Student: The target is the FMN-binding split barrel domain-containing general stress protein from Roseobacteraceae: MNSGNKAIFWKRLSEIRAGMLIPDGADPRPMAHAVRSEDNALWFLTDKASDVAEAANRRAKARHVVSSPDAKLYATIDGQLSVETSRDKLDDIWTPMATAWFEGGRDDDRVCLVAFRPTRAEIWATKGTTQSLYQFAMANLTAGSPDLGEHEILEF

The starting design is an 84-residue minibinder: GPRPLTRRERAREFARNARELEAIVEAGRRKPPAEVLEELREFFRRFARRLPGEMDFFMALMAEVLQRHPDLYDAFFREVRRRQ

The two are predicted to dock like this:
């Protein structure tokens, strides 16, 4: 059972503010995420017209990739997107930057709240030496097997 | 409206906007949060004109820059709540 490693995953992921999201049928893009382990989800705020919103309307599968030496986590996270309409969750994840972007605030009709619910993640959780993290990151970028840290598959 | 930018032109605009944002954040360490918030709103308006449809990148850029400046991020949240 890998529940202890899930706790490490969620904790370290919460220290990372953005990653690369790759929805099926759309190009990869950087996305700010809000991590809510209690929801078993990452949350995104986007424009209804975006490729991410379109993918979420189809409940597309997606991959989210994070690479952070500082958080000691590198991960490829597979999961599913969906559009969500909870006003409480929208208030929970709303940010000052969203206020700057959407002139109508939370009531702006362009606002799209997206959940990403992981089903599987491949993680590299490192011990924090600078050379180890560099080599681990390079191996991850080349799809190689790193020798320098914990490597795990998590199921959700 | 203006013609769509080429991939190379978009890359140049991304880099320019990242430098502008970092400069605003760095100078903002010595300014009241309300003033910095207004500078960020003005930067956002310029960004949207240069790179329409790039909200997701703007949000990711802001999140990553502000991760390096947690005190400033907290001040922004307080200022936004004060204005609501």
């Amino acid at each position: 059972m890998n529940s202890g490693n899930k706790a490490i995953f969620w904790k370290r992921l919460s220290e990372i503010r953005a990653g690369m999201l790759i929805p099926d049928g759309a190009d990869p893009r950087p996305m700010a995420h809000a991590v809510r382990s209690e929801d078993n989800a990452l949350w995104f705020l986007t424009d209804k017209a975006s490729d991410v919103a379109e993918a979420a309307n189809r409940r597309a599968k997606a991959r989210h990739v994070v690479s952070s030496p500082d958080a000691k986590l590198y991960a490829t996270i597979d999961g599913q997107l969906s559009v969500e309409t909870s006003r409480d969750k929208l208030d929970d994840i709303w940010t000052p930057m969203a206020t700057a972007w959407f002139e109508g605030g939370r009531d702006d009709d362009r606002v799209c709240l997206v959940a990403f619910r992981p089903t599987r993640a491949e993680i590299w959780a490192t011990k924090g030496t600078t050379q180890s993290l560099y080599q681990f990151a390079m191996a991850n970028l080349t799809a190689g097997s790193p020798d320098l840290g914990e490597h795990e598959i998590l199921e959700f | 409206g203006p013609r769509p930018l080429t991939r190379r032109e978009r890359a140049r605009e991304f880099a320019r906007n990242a430098r502008e944002l970092e400069a605003i954040v760095e100078a903002g360490r010595r300014k009241p949060p309300a003033e910095v918030l207004e500078e960020l709103r003005e930067f956002f308006r310029r960004f949207a004109r240069r790179l329409p449809g790039e909200m997701d990148f703007f949000m990711a850029l802001m999140a990553e820059v502000l991760q390096r400046h947690p005190d400033l991020y907290d001040a922004f949240f307080r200022e936004v709540r004060r204005r609501q």

How does it sit?

Tutor: The structures and binding effects here, however plausible, are all computed rather than measured. Binder helix 2 lies against target Ala100 and Trp101, and helix 4 covers target Thr95 and Pro96. Helix 3 spans the site, meeting target Met97 and Trp101, the strand residues Pro30, Met31 and Thr46, and the region around Arg17.

Student: With that as the parent sequence, what does the binder mutation p.Met55Leu do?

Tutor: It is predicted to weaken binding. Met55, in binder helix 3, nestles against target Thr46, Asp47, Trp101 and Phe102, whereas the leucine design has no reliable pose. A flexible, unbranched chain may fit this niche better.

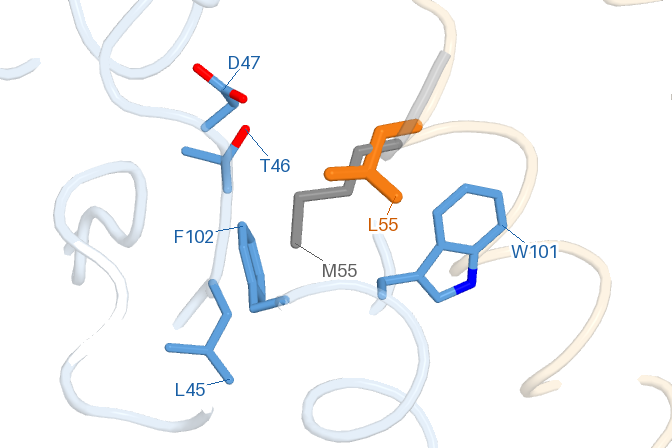
Mutation p.Met55Leu, with the old side chain gray, the new one orange, and target Thr46, Asp47, Trp101 and Phe102 blue. The close-ups each come from a single predicted structure, whose polar contacts are dashed; the text follows the consensus of the predictions, so the two can differ.

Student: And p.Glu54Asp?

Tutor: It underperforms in silico. Binder Glu54 sits in a loop without a steady target partner, yet shortening it leaves the binding mode uncertain. The contacts do not explain this.

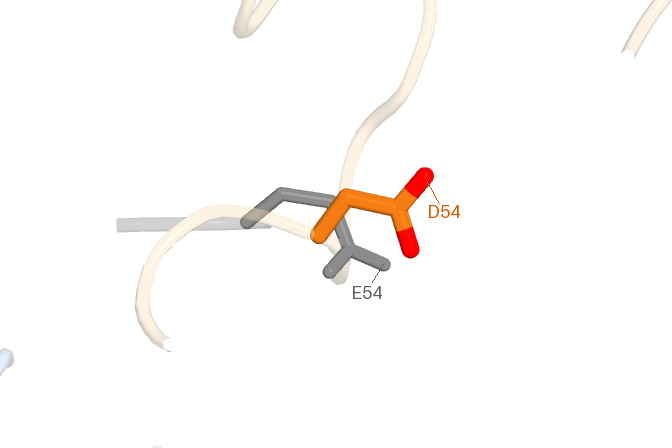
Mutation p.Glu54Asp, with no target residue near enough to draw.

Student: What about p.Asp56Pro?

Tutor: This design is predicted to bind worse and cannot be placed with confidence. Binder Asp56 touches target Met31 and hydrogen-bonds to Thr46. Proline lacks that polar side chain and may also distort helix 3.

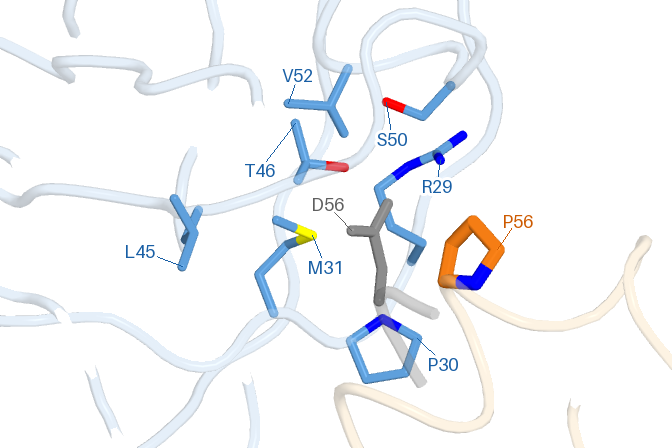
Mutation p.Asp56Pro, overlaid on the parent's pose, with target Arg29, Met31 and Thr46.

Student: How does p.Gln67Met fare?

Tutor: It is predicted to weaken binding. Gln67, in binder helix 3, rests against target Arg17 and hydrogen-bonds to the backbone of target Glu15. Methionine cannot donate such a bond, which may be why no dependable pose emerges.

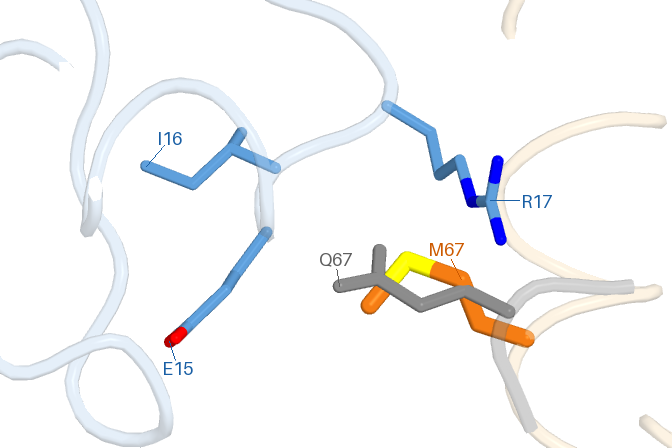
Mutation p.Gln67Met beside target Glu15, Ile16 and Arg17.

Student: And p.Met62Trp?

Tutor: It underperforms in silico. Met62, also in binder helix 3, lies against target Met97. With tryptophan the docking is uncertain, perhaps because a rigid double ring cannot mould itself to that neighbour.

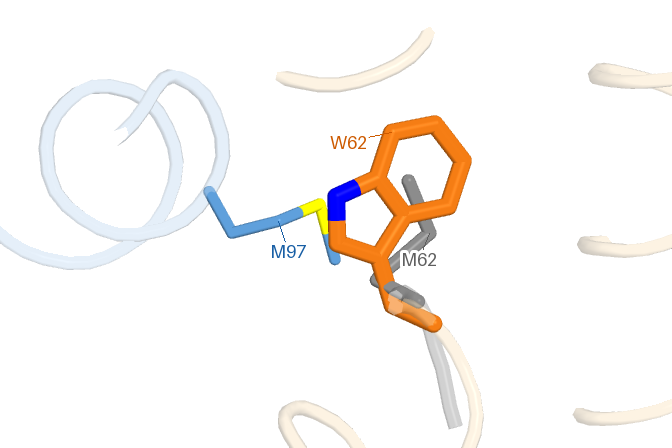
Mutation p.Met62Trp beside target Met97.

Student: What does p.Arg41Ala do?

Tutor: The design is predicted to bind worse. Arg41, in binder helix 2, leans on target Ala100. Alanine probably lacks the reach to replace it, and no convincing arrangement appears.

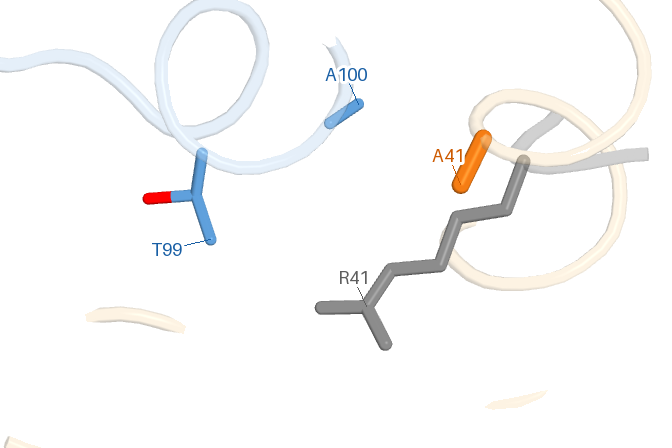
Mutation p.Arg41Ala with target Thr99 and Ala100.

Student: What about p.Phe44Trp?

Tutor: It is predicted to weaken binding. Phe44, in binder helix 2, contacts target Ala100 and Trp101. The larger ring may crowd them, and the pose becomes unreliable.

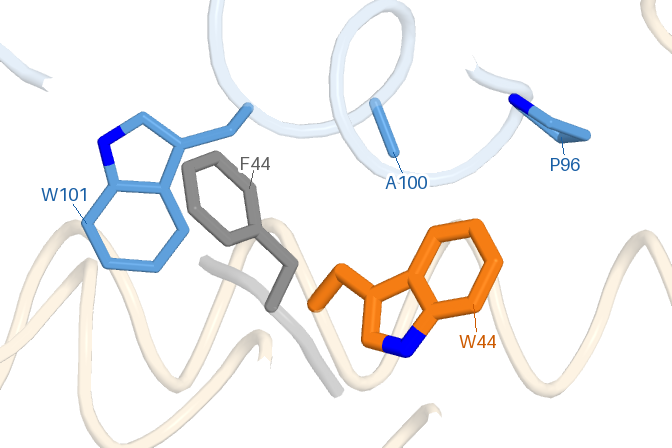
Mutation p.Phe44Trp with target Pro96, Ala100 and Trp101.

Student: And p.Glu54Val?

Tutor: It underperforms in silico, with no trustworthy placement. As with aspartate, there is no steady contact to lose, so the binder loop itself may prefer glutamate. The starting design remains the parent sequence.

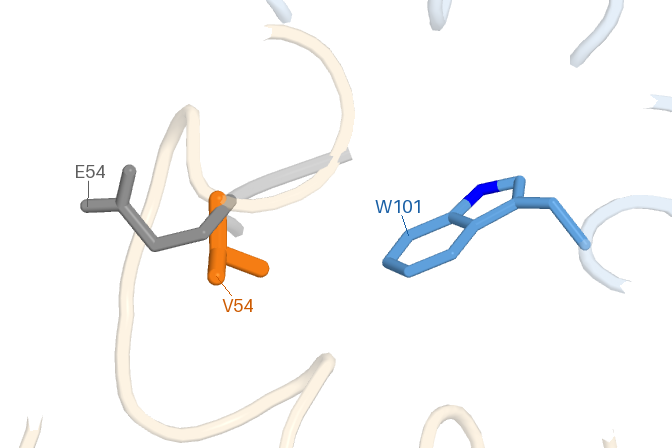
Mutation p.Glu54Val near target Trp101.

Student: How does p.Phe44Ala fare?

Tutor: It is predicted to strengthen binding and enters the parent sequence. Binder Ala44 still touches target Trp101, though no longer Ala100. Binder Leu37 now meets target Thr99, and binder Arg41 hydrogen-bonds to the backbone of target Glu103, while binder Met59 loses target Trp101. A small side chain may let helix 2 settle more comfortably.

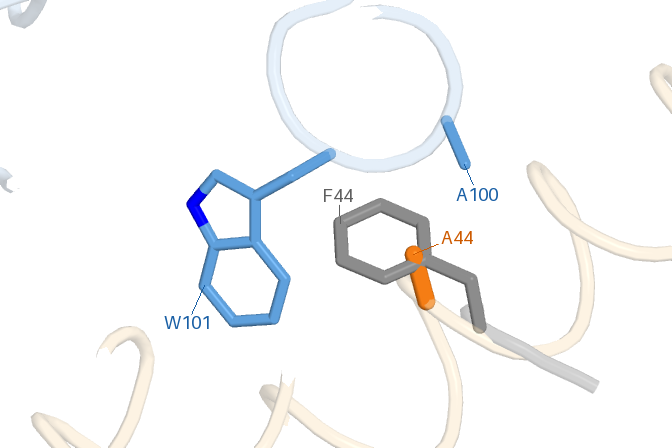
Mutation p.Phe44Ala beside target Ala100 and Trp101.

Student: What does p.Ala63Glu do?

Tutor: This design is predicted to bind worse. Ala63, in binder helix 3, only grazes target Arg17, Ala32 and Met97. Glutamate presses against the first two and forms a salt bridge with Arg17, but binder Gln67 loses its hydrogen bond to target Glu15. The new charge pair may not repay that loss and the cost of shedding water.

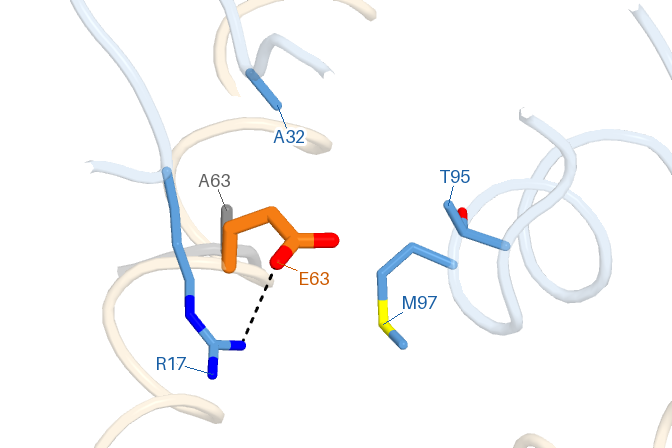
Mutation p.Ala63Glu among target Arg17, Ala32, Thr95 and Met97.

Student: And p.Phe47Val?

Tutor: It underperforms in silico. Either side chain reaches target Trp101 from helix 2, but with valine, binder Ala48 loses Trp101 and binder Arg41 loses its bond to target Glu103. Binder Met59 and Met62 gain contact with Trp101, and binder Met55 with target Asp47, apparently without compensating. The phenyl ring may help seat helix 2.

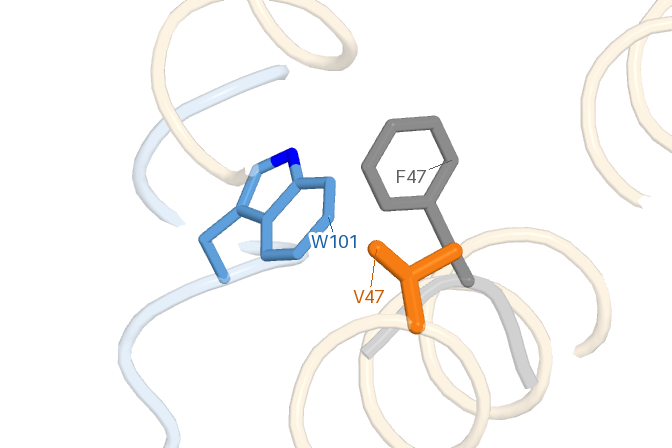
Mutation p.Phe47Val beside target Trp101.

Student: What about p.Ala44Tyr?

Tutor: It is predicted to weaken binding greatly. Binder Ala44 fits against target Trp101, while tyrosine yields no credible pose. Together with phenylalanine and tryptophan, this suggests that aromatic rings are too bulky here.

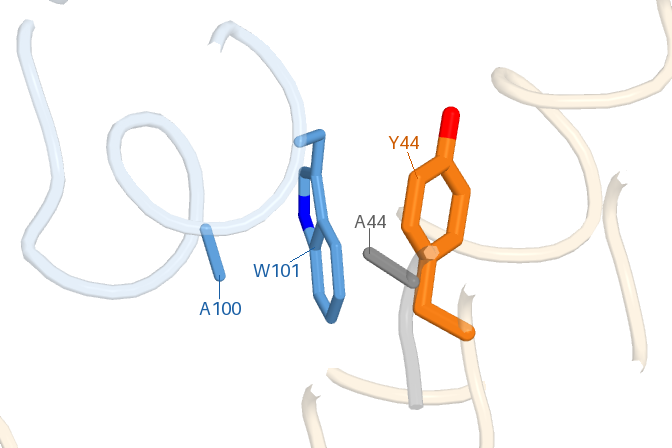
Mutation p.Ala44Tyr with target Ala100 and Trp101.

Student: And p.Ala48Met?

Tutor: The design is predicted to bind worse. Both residues touch target Trp101 from binder helix 2, and binder Met55 even gains target Asp47, so the contacts offer no clear reason.

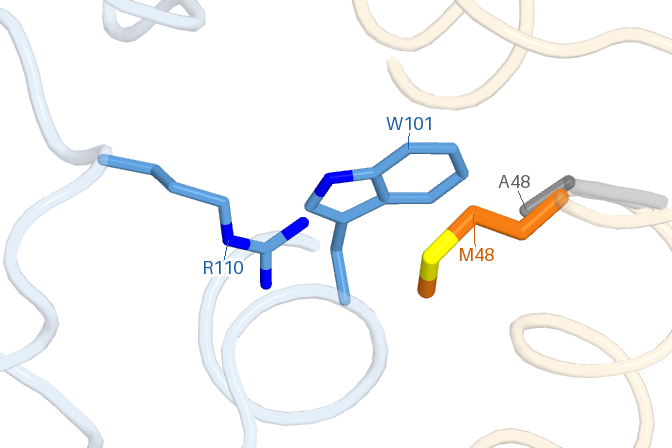
Mutation p.Ala48Met with target Trp101 and Arg110.

Student: How does p.Phe76Leu fare?

Tutor: It is predicted to bind far better, and this design becomes the parent sequence. Leucine keeps phenylalanine's contact with target Pro96, and binder Arg81 gains a hydrogen bond to the backbone of target Asp92. The smaller hydrophobic side chain may let helix 4 lie more snugly.

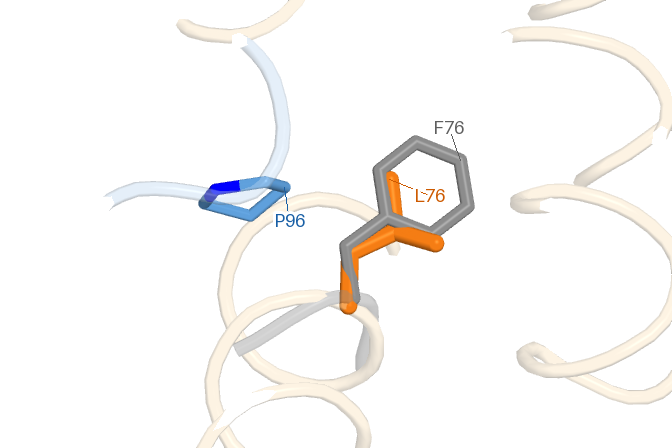
Mutation p.Phe76Leu beside target Pro96.

Student: What does p.Ala48Val do?

Tutor: It underperforms in silico. Valine touches target Trp101 as alanine does, and other contacts are unchanged. Since methionine also does worse, space may be limited here.

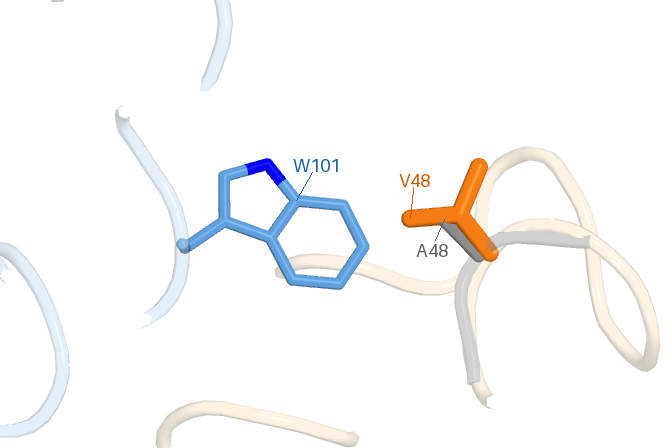
Mutation p.Ala48Val beside target Trp101.

Student: And p.Phe57Ala?

Tutor: It outperforms the parent sequence in silico and is kept. Phe57, in binder helix 3, rests on target Pro30, which alanine merely brushes, and binder Leu66 loses target Met97. These losses do not explain the gain, though the ring may have been an awkward fit.

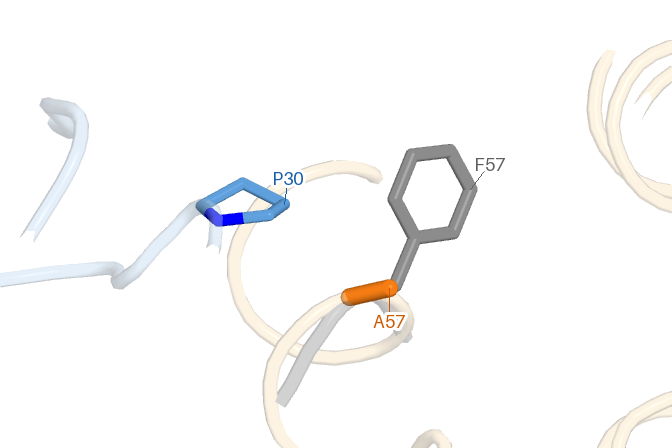
Mutation p.Phe57Ala beside target Pro30.

Student: Which design is best overall?

Tutor: The one carrying p.Phe44Ala/p.Phe57Ala/p.Phe76Leu, which has a confidently modelled interface and is predicted to bind far better than the start: GPRPLTRRERAREFARNARELEAIVEAGRRKPPAEVLEELREFARRFARRLPGEMDAFMALMAEVLQRHPDLYDALFREVRRRQ

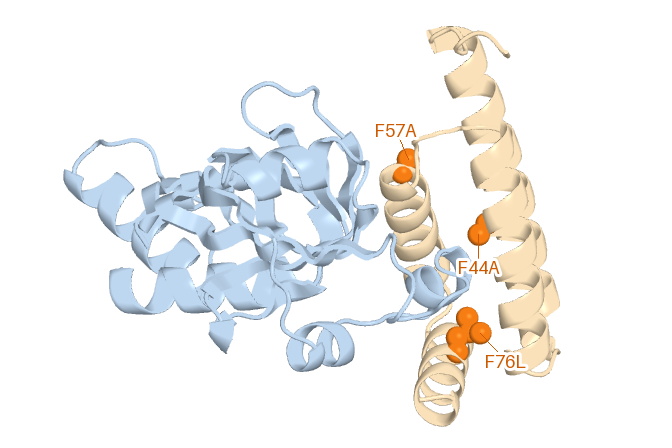
The final complex, with the target pale blue, the binder pale orange and side chains that differ from the start as orange spheres.

Student: So what does this target want from a binder?

Tutor: The predictions favor hydrophobic side chains of the appropriate size along the target stretch from Pro96 to Trp101. Around target Trp101, that means alanine at binder positions 44 and 48, aromatic Phe47 and flexible Met55. Binder Met62 suits target Met97, and binder Leu76 covers target Pro96 alongside binder Tyr73, Phe77 and Val80. Near target Pro30, alanine is preferred to phenylalanine at binder position 57.

They also favor keeping polar anchors. In the final model, binder Asp56 engages target Thr46 and Arg29, while binder Gln67 and Arg41 hydrogen-bond to the target backbone at Glu15 and Thr99 respectively. The predictions argue against bulk at binder positions 44, 48 and 62, proline at 56, glutamate at 63, and aspartate or valine at 54.